# Reshaping a nanobody against a DUF4188 protein

A lone histidine sat among the helical residues of the binding site, which also took in aliphatic, aromatic and charged side chains from helices and strands. The target was a DUF4188 domain-containing protein from Balneolaceae, and the binder was a 125-residue nanobody. Every structure and outcome here came from computation, and none from a laboratory measurement.

Target sequence: MNKPIYTATFIIKPKDYNDEFHALDNEIDKIALKSPGYLYKEKWFSKDGKTENIVYYWDSLEAINEFAKNPVHKIAKSRFREWYHGYKVLISEVLQTSSQGELE

Starting nanobody: QVQLQESGGGLVQPGGSLRLSCAASGLTSRYNARGWFRQAPGKEREFVAMILRNRDFTDYADSVKGRFTISRDNGKNTVYLQMDSLKPEDTAVYYCAADPNWLFFFLDLDDEISWGQGTQVTVSS

Co-folded model of the target and the binder:
Amino acid sequence: MNKPIYTATFIIKPKDYNDEFHALDNEIDKIALKSPGYLYKEKWFSKDGKTENIVYYWDSLEAINEFAKNPVHKIAKSRFREWYHGYKVLISEVLQTSSQGELE
Amino acid sequence: QVQLQESGGGLVQPGGSLRLSCAASGLTSRYNARGWFRQAPGKEREFVAMILRNRDFTDYADSVKGRFTISRDNGKNTVYLQMDSLKPEDTAVYYCAADPNWLFFFLDLDDEISWGQGTQVTVSS
Repeated sequence: MNKPIYTATFIIKPKDYNDEFHALDNEIDKIALKSPGYLYKEKWFSKDGKTENIVYYWDSLEAINEFAKNPVHKIAKSRFREWYHGYKVLISEVLQTSSQGELE
Repeated sequence: QVQLQESGGGLVQPGGSLRLSCAASGLTSRYNARGWFRQAPGKEREFVAMILRNRDFTDYADSVKGRFTISRDNGKNTVYLQMDSLKPEDTAVYYCAADPNWLFFFLDLDDEISWGQGTQVTVSS
């Protein structure tokens, strides 16, 4: 039985994060964990640490859409320039997965 | 850049219908979501409806579900908002929008979103 998998990927070049950023980021993570259709999250860093790649896995476009509509994201609106040099958002459908060996 | 022009607003009685249009020109291929927002006097701009350009996916604000229908004609670079069963609460300036990534509508990243000039809809007896 095929389970659909979608990703919402955030590629970010951070500035200096402060305590307010970390509190908001933690709140966003808690909201994602409770969201219907949330599967899991991966966070990756470039070798020099200057780029973050955060991949949220979801079981539907509806789930991504509902998470994005959460008002917590609006709190960060005017603060984007304080926390990020830039970002990129990718929405993808996973067509196939396979794995072998130890990745966990 | 993309240019957006709304049309179709006007005065209508409660229970009536209007159809808004939003024509896009310029660099339209970079915008993968189109939508409608509205702003009533003294209120913040609020989301009304959105549609993806290349997928059958739409979303609506709860207050308009079942009454409003968003649609698109990709050949004309135009989106439409069919508004039925209109109520006085629907009175607002309606803005169309184009989003390179549909999530920017909801993440409040306004710098990335292109906006039209707005069209007035007034529902009054």

Residues are numbered sequentially along each chain, without an antibody numbering scheme. At the start, the binder's CDR2 loop met the target around L61, N65, K69 and E93. Its CDR3 loop spread over helical residues from L61 to R81, including the histidine H73, and over strand residues Y87, V89 and I91. Each variant was built on the running best and compared with it.

## 1. L107→W and D108→G

Introducing L107→W and D108→G into CDR3 raised the predicted affinity. The leucine had touched target A68 and H73. Tryptophan kept these, reached F10, K77 and V89, and hydrogen-bonded to the A68 backbone, while glycine gave up the aspartate's contact with K77. The large ring was a plausible source of the gain, although the pair could not be separated here. This variant became the running best.

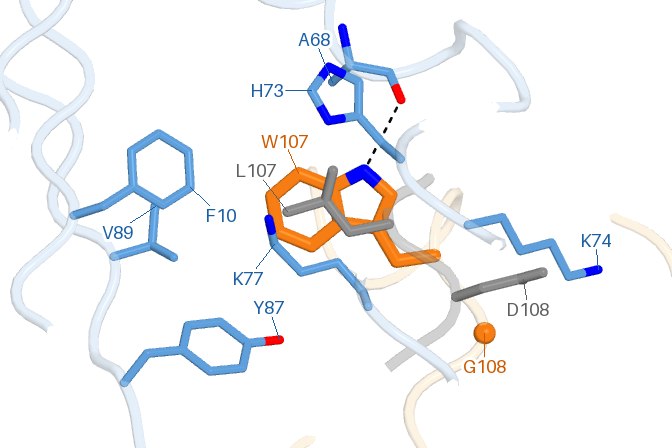
L107→W and D108→G near target F10, A68, H73 and K77, with old side chains gray, new ones orange and target residues blue. Each close-up shows one of several predicted models, with close polar atoms joined by dashes; the description keeps to bonds found in a majority of the models.

## 2. D59→Q

D59→Q, in CDR2, was predicted to be affinity-neutral. Glutamine kept the hydrogen bond to target N65 but lost both the salt bridge to K69 and the unfavorable proximity of like charges at E66. Those effects may have cancelled. The binder kept D59.

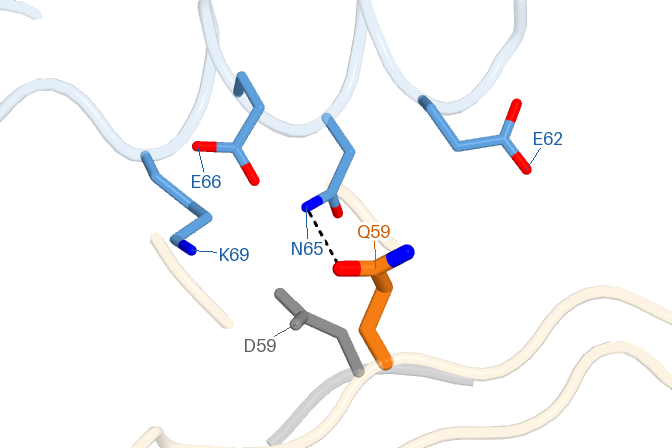
D59→Q beside target N65, E66 and K69.

## 3. R55→K and L103→R

The variant with R55→K and L103→R was predicted to bind worse. In CDR2, lysine preserved the salt bridge to target E93 but no longer lay against L61. In CDR3, leucine had nestled against target I64, A68 and I91, whereas arginine only grazed V89. A charge probably suited that nonpolar patch poorly, but either replacement could have contributed. Neither was kept.

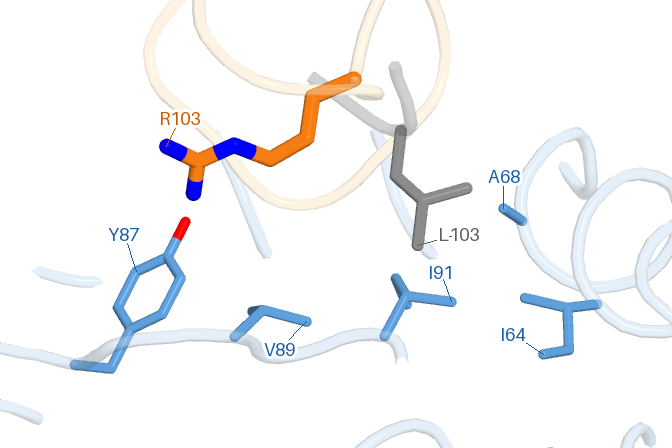
L103→R with target I64, A68, V89 and I91.

## 4. R55→V, D59→E and L109→Y

Carrying R55→V, D59→E and L109→Y, the binder was greatly impaired in predicted binding. Valine lost the salt bridge to target E93 and hardly reached L61. Glutamate retained the bridge to K69 and the closeness to E66, but lost the hydrogen bond to N65. In CDR3, tyrosine only brushed target K77, where leucine had rested. With both loops affected, no single cause stood out, and the variant was dropped.

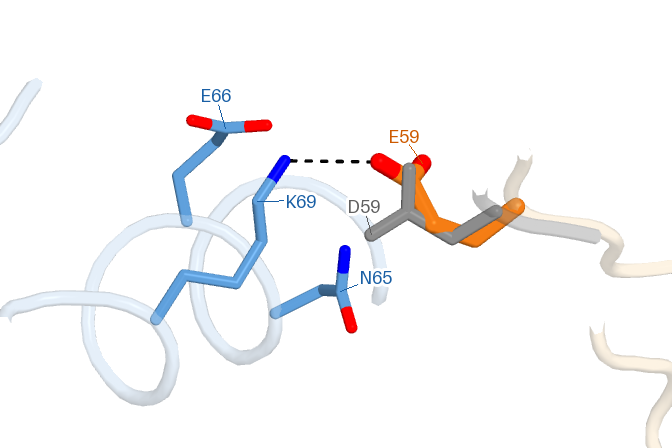
D59→E beside target N65, E66 and K69.

## 5. R55→G

With R55→G came a decline in predicted binding. Arginine had laid its side chain against target L61 and paired its charge with E93, and glycine could do neither. Because this replacement stood alone, it suggested that those interactions were useful. R55 stayed.

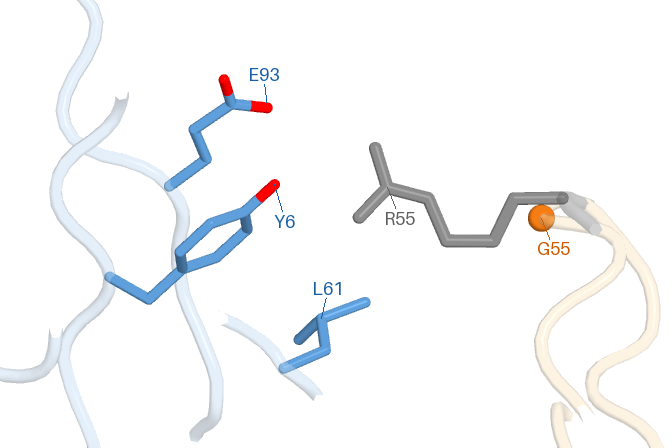
R55→G near target Y6, L61 and E93.

## 6. F57→R, L103→S and L109→S

Against the running best, the combination of F57→R, L103→S and L109→S was predicted to be far worse. The CDR2 phenylalanine had covered target L61, E62 and N65, while the leucines had met the I64 patch and K77. The variant could not be placed reliably on the target, so its new contacts were unknown. Losing so much nonpolar surface at once may have been responsible, and all three replacements were discarded.

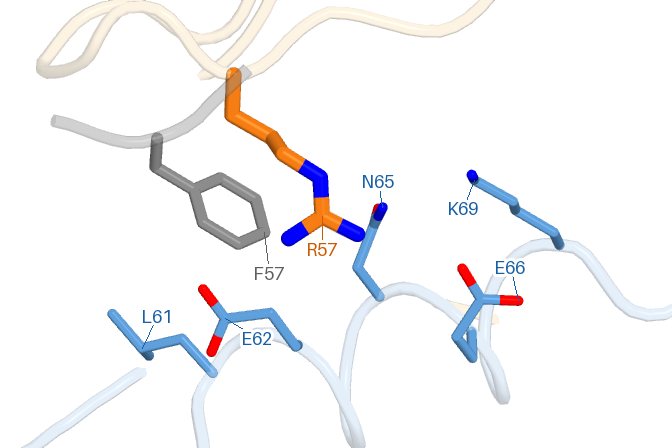
F57→R with target L61, E62 and N65.

## 7. L103→N and W107→S

Introducing L103→N and W107→S sharply lowered the predicted affinity. Asparagine made only a glancing contact with target A68. Serine held none of the tryptophan's contacts, including the backbone hydrogen bond, and the binder shifted on the target. Small polar side chains apparently could not stand in for this hydrophobic pair, so the running best was unchanged.

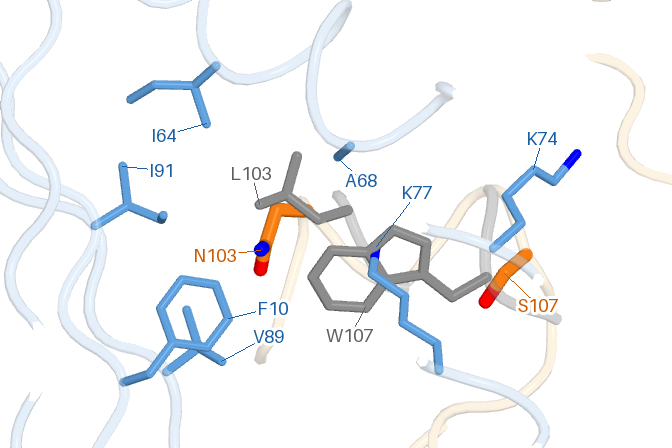
L103→N and W107→S among target F10, I64, A68, K77 and I91.

## 8. R55→F and F57→N

The pair R55→F and F57→N was predicted to be strongly affinity-reducing. It removed the charge that had met target E93 and the ring that had covered L61, E62 and N65. No dependable binding arrangement emerged, leaving the individual effects unresolved. An aromatic at 55 did not appear to compensate for losing one at 57, and the original CDR2 was retained.

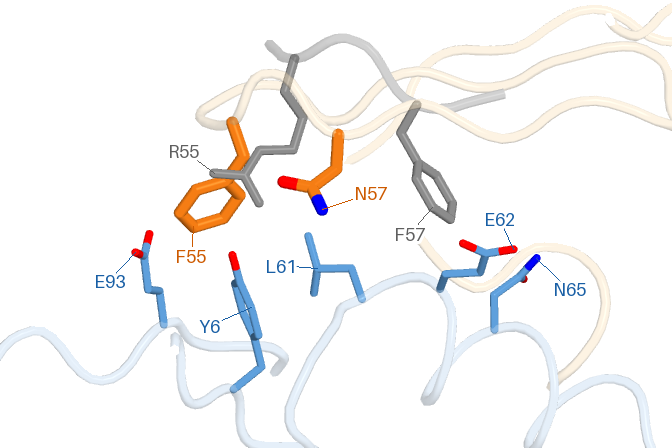
R55→F and F57→N near target L61, E62, N65 and E93.

## 9. L109→D

The L109→D variant was predicted to bind better. Leucine had leaned on target K77, whereas aspartate formed a salt bridge with R81, and binder F104 regained a contact with target V89. An acid plausibly suited this positively charged stretch of helix. The variant became the running best.

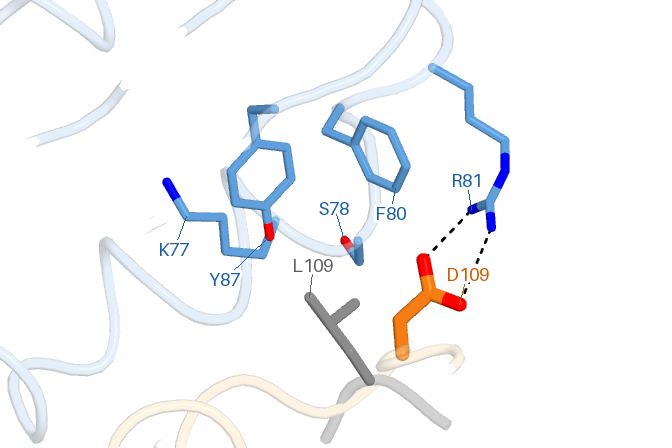
L109→D near target K77 and R81.

## 10. W107→L

Carrying W107→L, a return to the starting residue, the binder fell far below the running best in predicted binding. Leucine still touched target F10, A68 and H73, but lost K77 and the hydrogen bond to the A68 backbone. This isolated the tryptophan's value and suggested that hydrophobicity alone was insufficient: the ring's reach and its NH donor probably mattered too. W107 stayed.

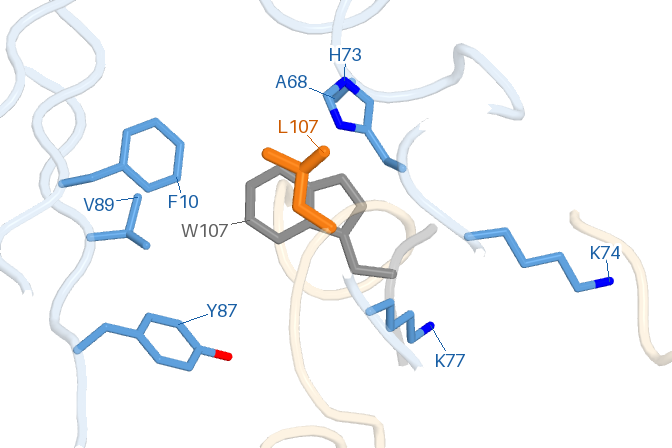
W107→L among target F10, A68, H73 and K77.

## 11. D99→S

D99→S brought no real shift in predicted binding. Neither side chain at this CDR3 position made lasting contact with the target, which fitted the neutral outcome. The replacement was not adopted from this variant.

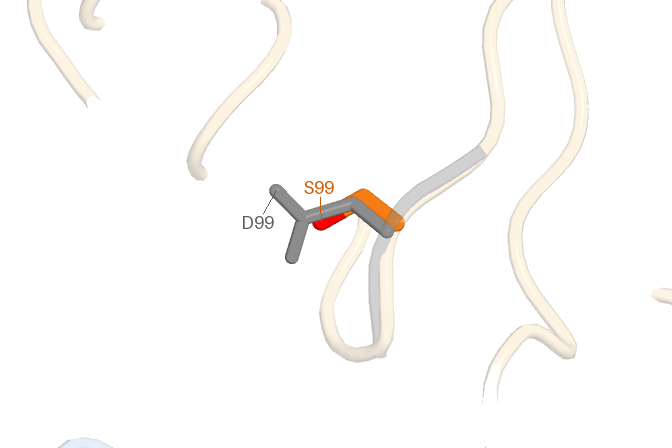
D99→S, with no target residue close enough to be drawn.

## 12. F106→V and D109→M

Relative to the running best, F106→V with D109→M was computed to be worse. Valine kept the CDR3 phenylalanine's contacts with target A68 and K69 but fell short of N65. Methionine exchanged the salt bridge to R81 for contacts with target K77 and F80. Either loss could have explained the decline, and the pair was set aside.

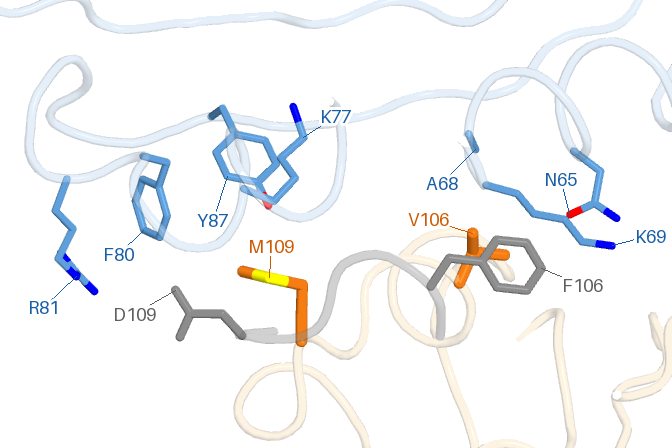
F106→V and D109→M with target N65, A68, K69, K77, F80 and R81.

## 13. D99→S, F106→W and D109→M

Introducing D99→S, F106→W and D109→M raised the predicted affinity. Serine again stayed clear of the target. Tryptophan covered target N65, A68 and K69 and added a hydrogen bond to N65. Methionine gave up R81 and lay against K77 and Y87, while binder E112 gained a hydrogen bond to that tyrosine.

Since variant 12 also had M109, and D99→S alone had been neutral, the comparison pointed to tryptophan over valine at 106, although W106 was never tried alone. All three replacements passed into the new running best.

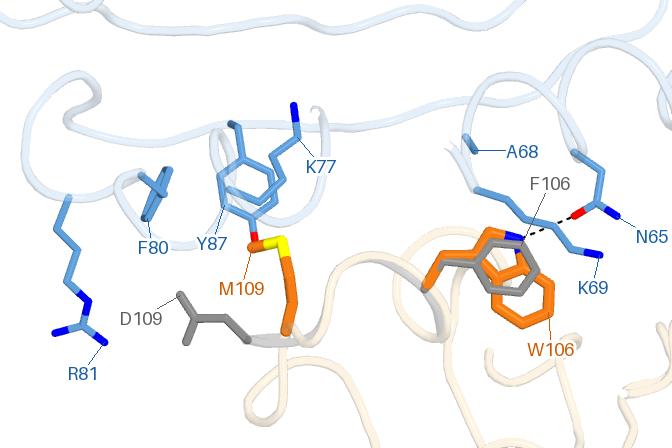
F106→W and D109→M with target N65, A68, K69, K77, R81 and Y87.

## 14. L103→Y

L103→Y was predicted to be affinity-reducing. Tyrosine kept the contacts with target I64 and A68, reached F10 and hydrogen-bonded to H73. However, binder W106 lost its hold on target N65, and W107 lost its bond to the A68 backbone. The bulkier ring may have unsettled both tryptophans, showing how a local gain can cost more elsewhere. L103 stayed.

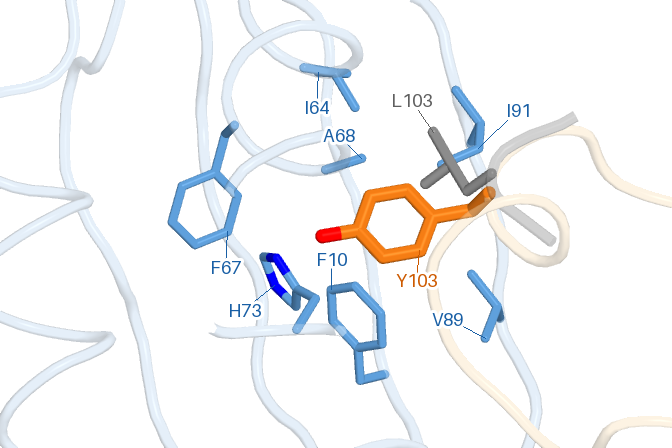
L103→Y among target F10, I64, A68 and H73.

## 15. F104→V and W106→L

The variant with F104→V and W106→L was expected to bind worse. In CDR3, phenylalanine had rested on the target's strand residues Y87 and V89, where valine made no lasting contact. Leucine retained target A68 and K69 but lost N65 and its hydrogen bond. Both smaller side chains seemed to lack reach, though their shares of the decline were unknown. Neither was kept.

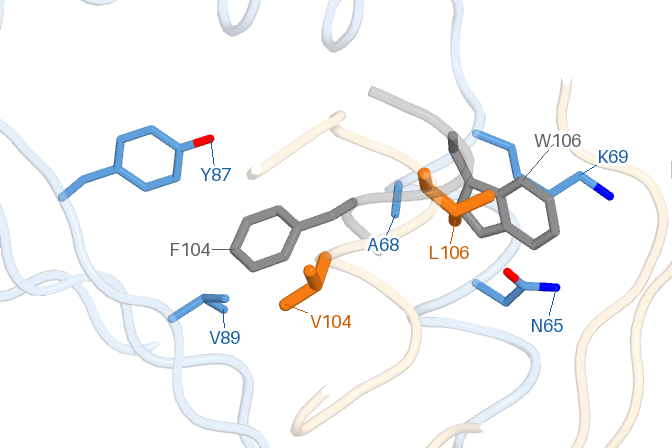
F104→V and W106→L with target N65, A68, K69, Y87 and V89.

## 16. D111→E

Carrying D111→E, the binder was essentially unchanged in predicted binding. The CDR3 aspartate had only skimmed target R81, and the longer glutamate formed a salt bridge with it. The new pairing brought no evident benefit, perhaps because water competed for the charges. D111 stayed.

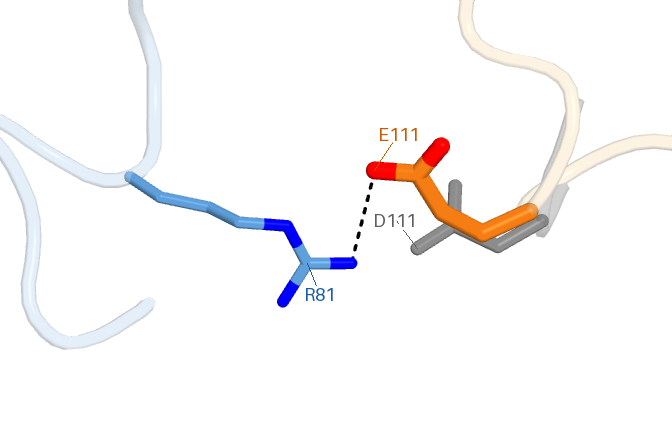
D111→E beside target R81.

## 17. D111→G

With D111→G, predicted binding remained about the same. Glycine lost even the faint contact with target R81. Together with the glutamate variant, this suggested that position 111 contributed little, and the running best stood.

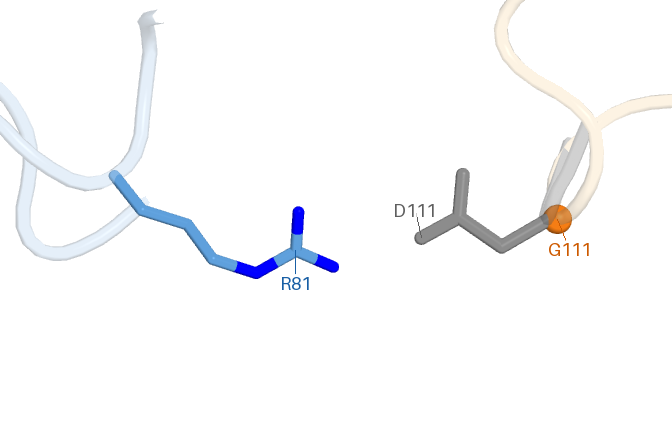
D111→G beside target R81.

## 18. W106→D and E112→Y

Compared with the running best, W106→D with E112→Y was predicted to be far worse. Aspartate left target N65, A68 and K69 for a salt bridge with K77, and tyrosine lost the glutamate's hydrogen bond to Y87. The binder shifted, with L103 leaving target A68 and F104 leaving Y87. The new charge pair apparently could not offset these losses, and both replacements were rejected.

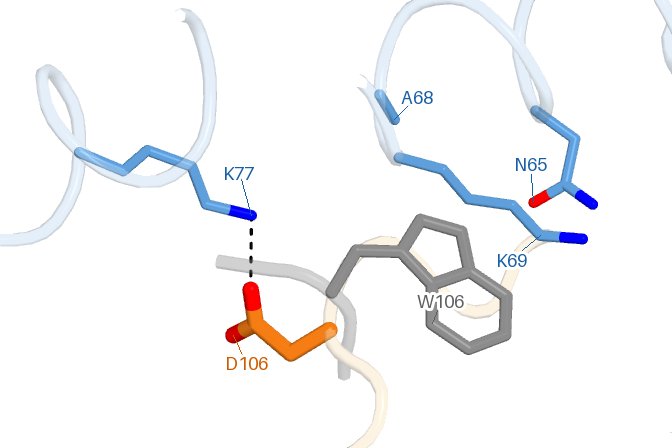
W106→D with target N65, A68, K69 and K77.

## The overall best

Variant 13 was the overall best, with a confidently modelled interface and far better predicted binding than the start. Its net replacements were D99→S, F106→W, L107→W, D108→G and L109→M.

Final nanobody: QVQLQESGGGLVQPGGSLRLSCAASGLTSRYNARGWFRQAPGKEREFVAMILRNRDFTDYADSVKGRFTISRDNGKNTVYLQMDSLKPEDTAVYYCAASPNWLFFWWGMDDEISWGQGTQVTVSS

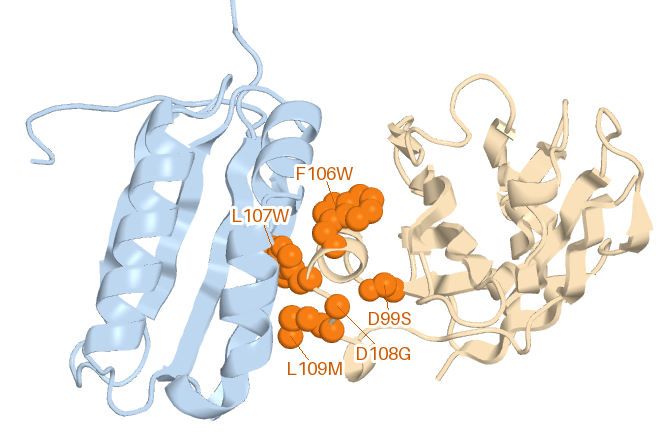
The whole final complex, with the target pale blue, the binder pale orange and side chains that differ from the start as orange spheres.

## What this target wanted

The predictions favored large aromatics in CDR3 that combined broad contact with a hydrogen bond. The clearest case was binder W107, against target A68, H73 and K77, followed by W106, against N65, A68 and K69. Around them, leucine at 103 suited the target's I64 and A68, and F104 covered Y87 and V89, though it was never replaced alone. Binder W102, never varied, bonded to target N65 and touched I91.

In CDR2, the predictions favored keeping R55 against target L61 and E93 and, on less direct evidence, F57 against L61, E62 and N65. Position 59 accepted aspartate or glutamine, each bonding to N65. Position 109 could use an acid toward target R81 or, alongside W106, methionine toward K77 and Y87. Positions 99 and 111 were indifferent to the replacements tried.

The changes to avoid, judging by these predictions, were shrinking the CDR3 aromatics, stripping R55 of its side chain, and putting a polar, charged or bulkier residue at 103, although several were seen only in combination. An added salt bridge or hydrogen bond was no assurance of better predicted binding, especially when the tryptophans lost their own contacts.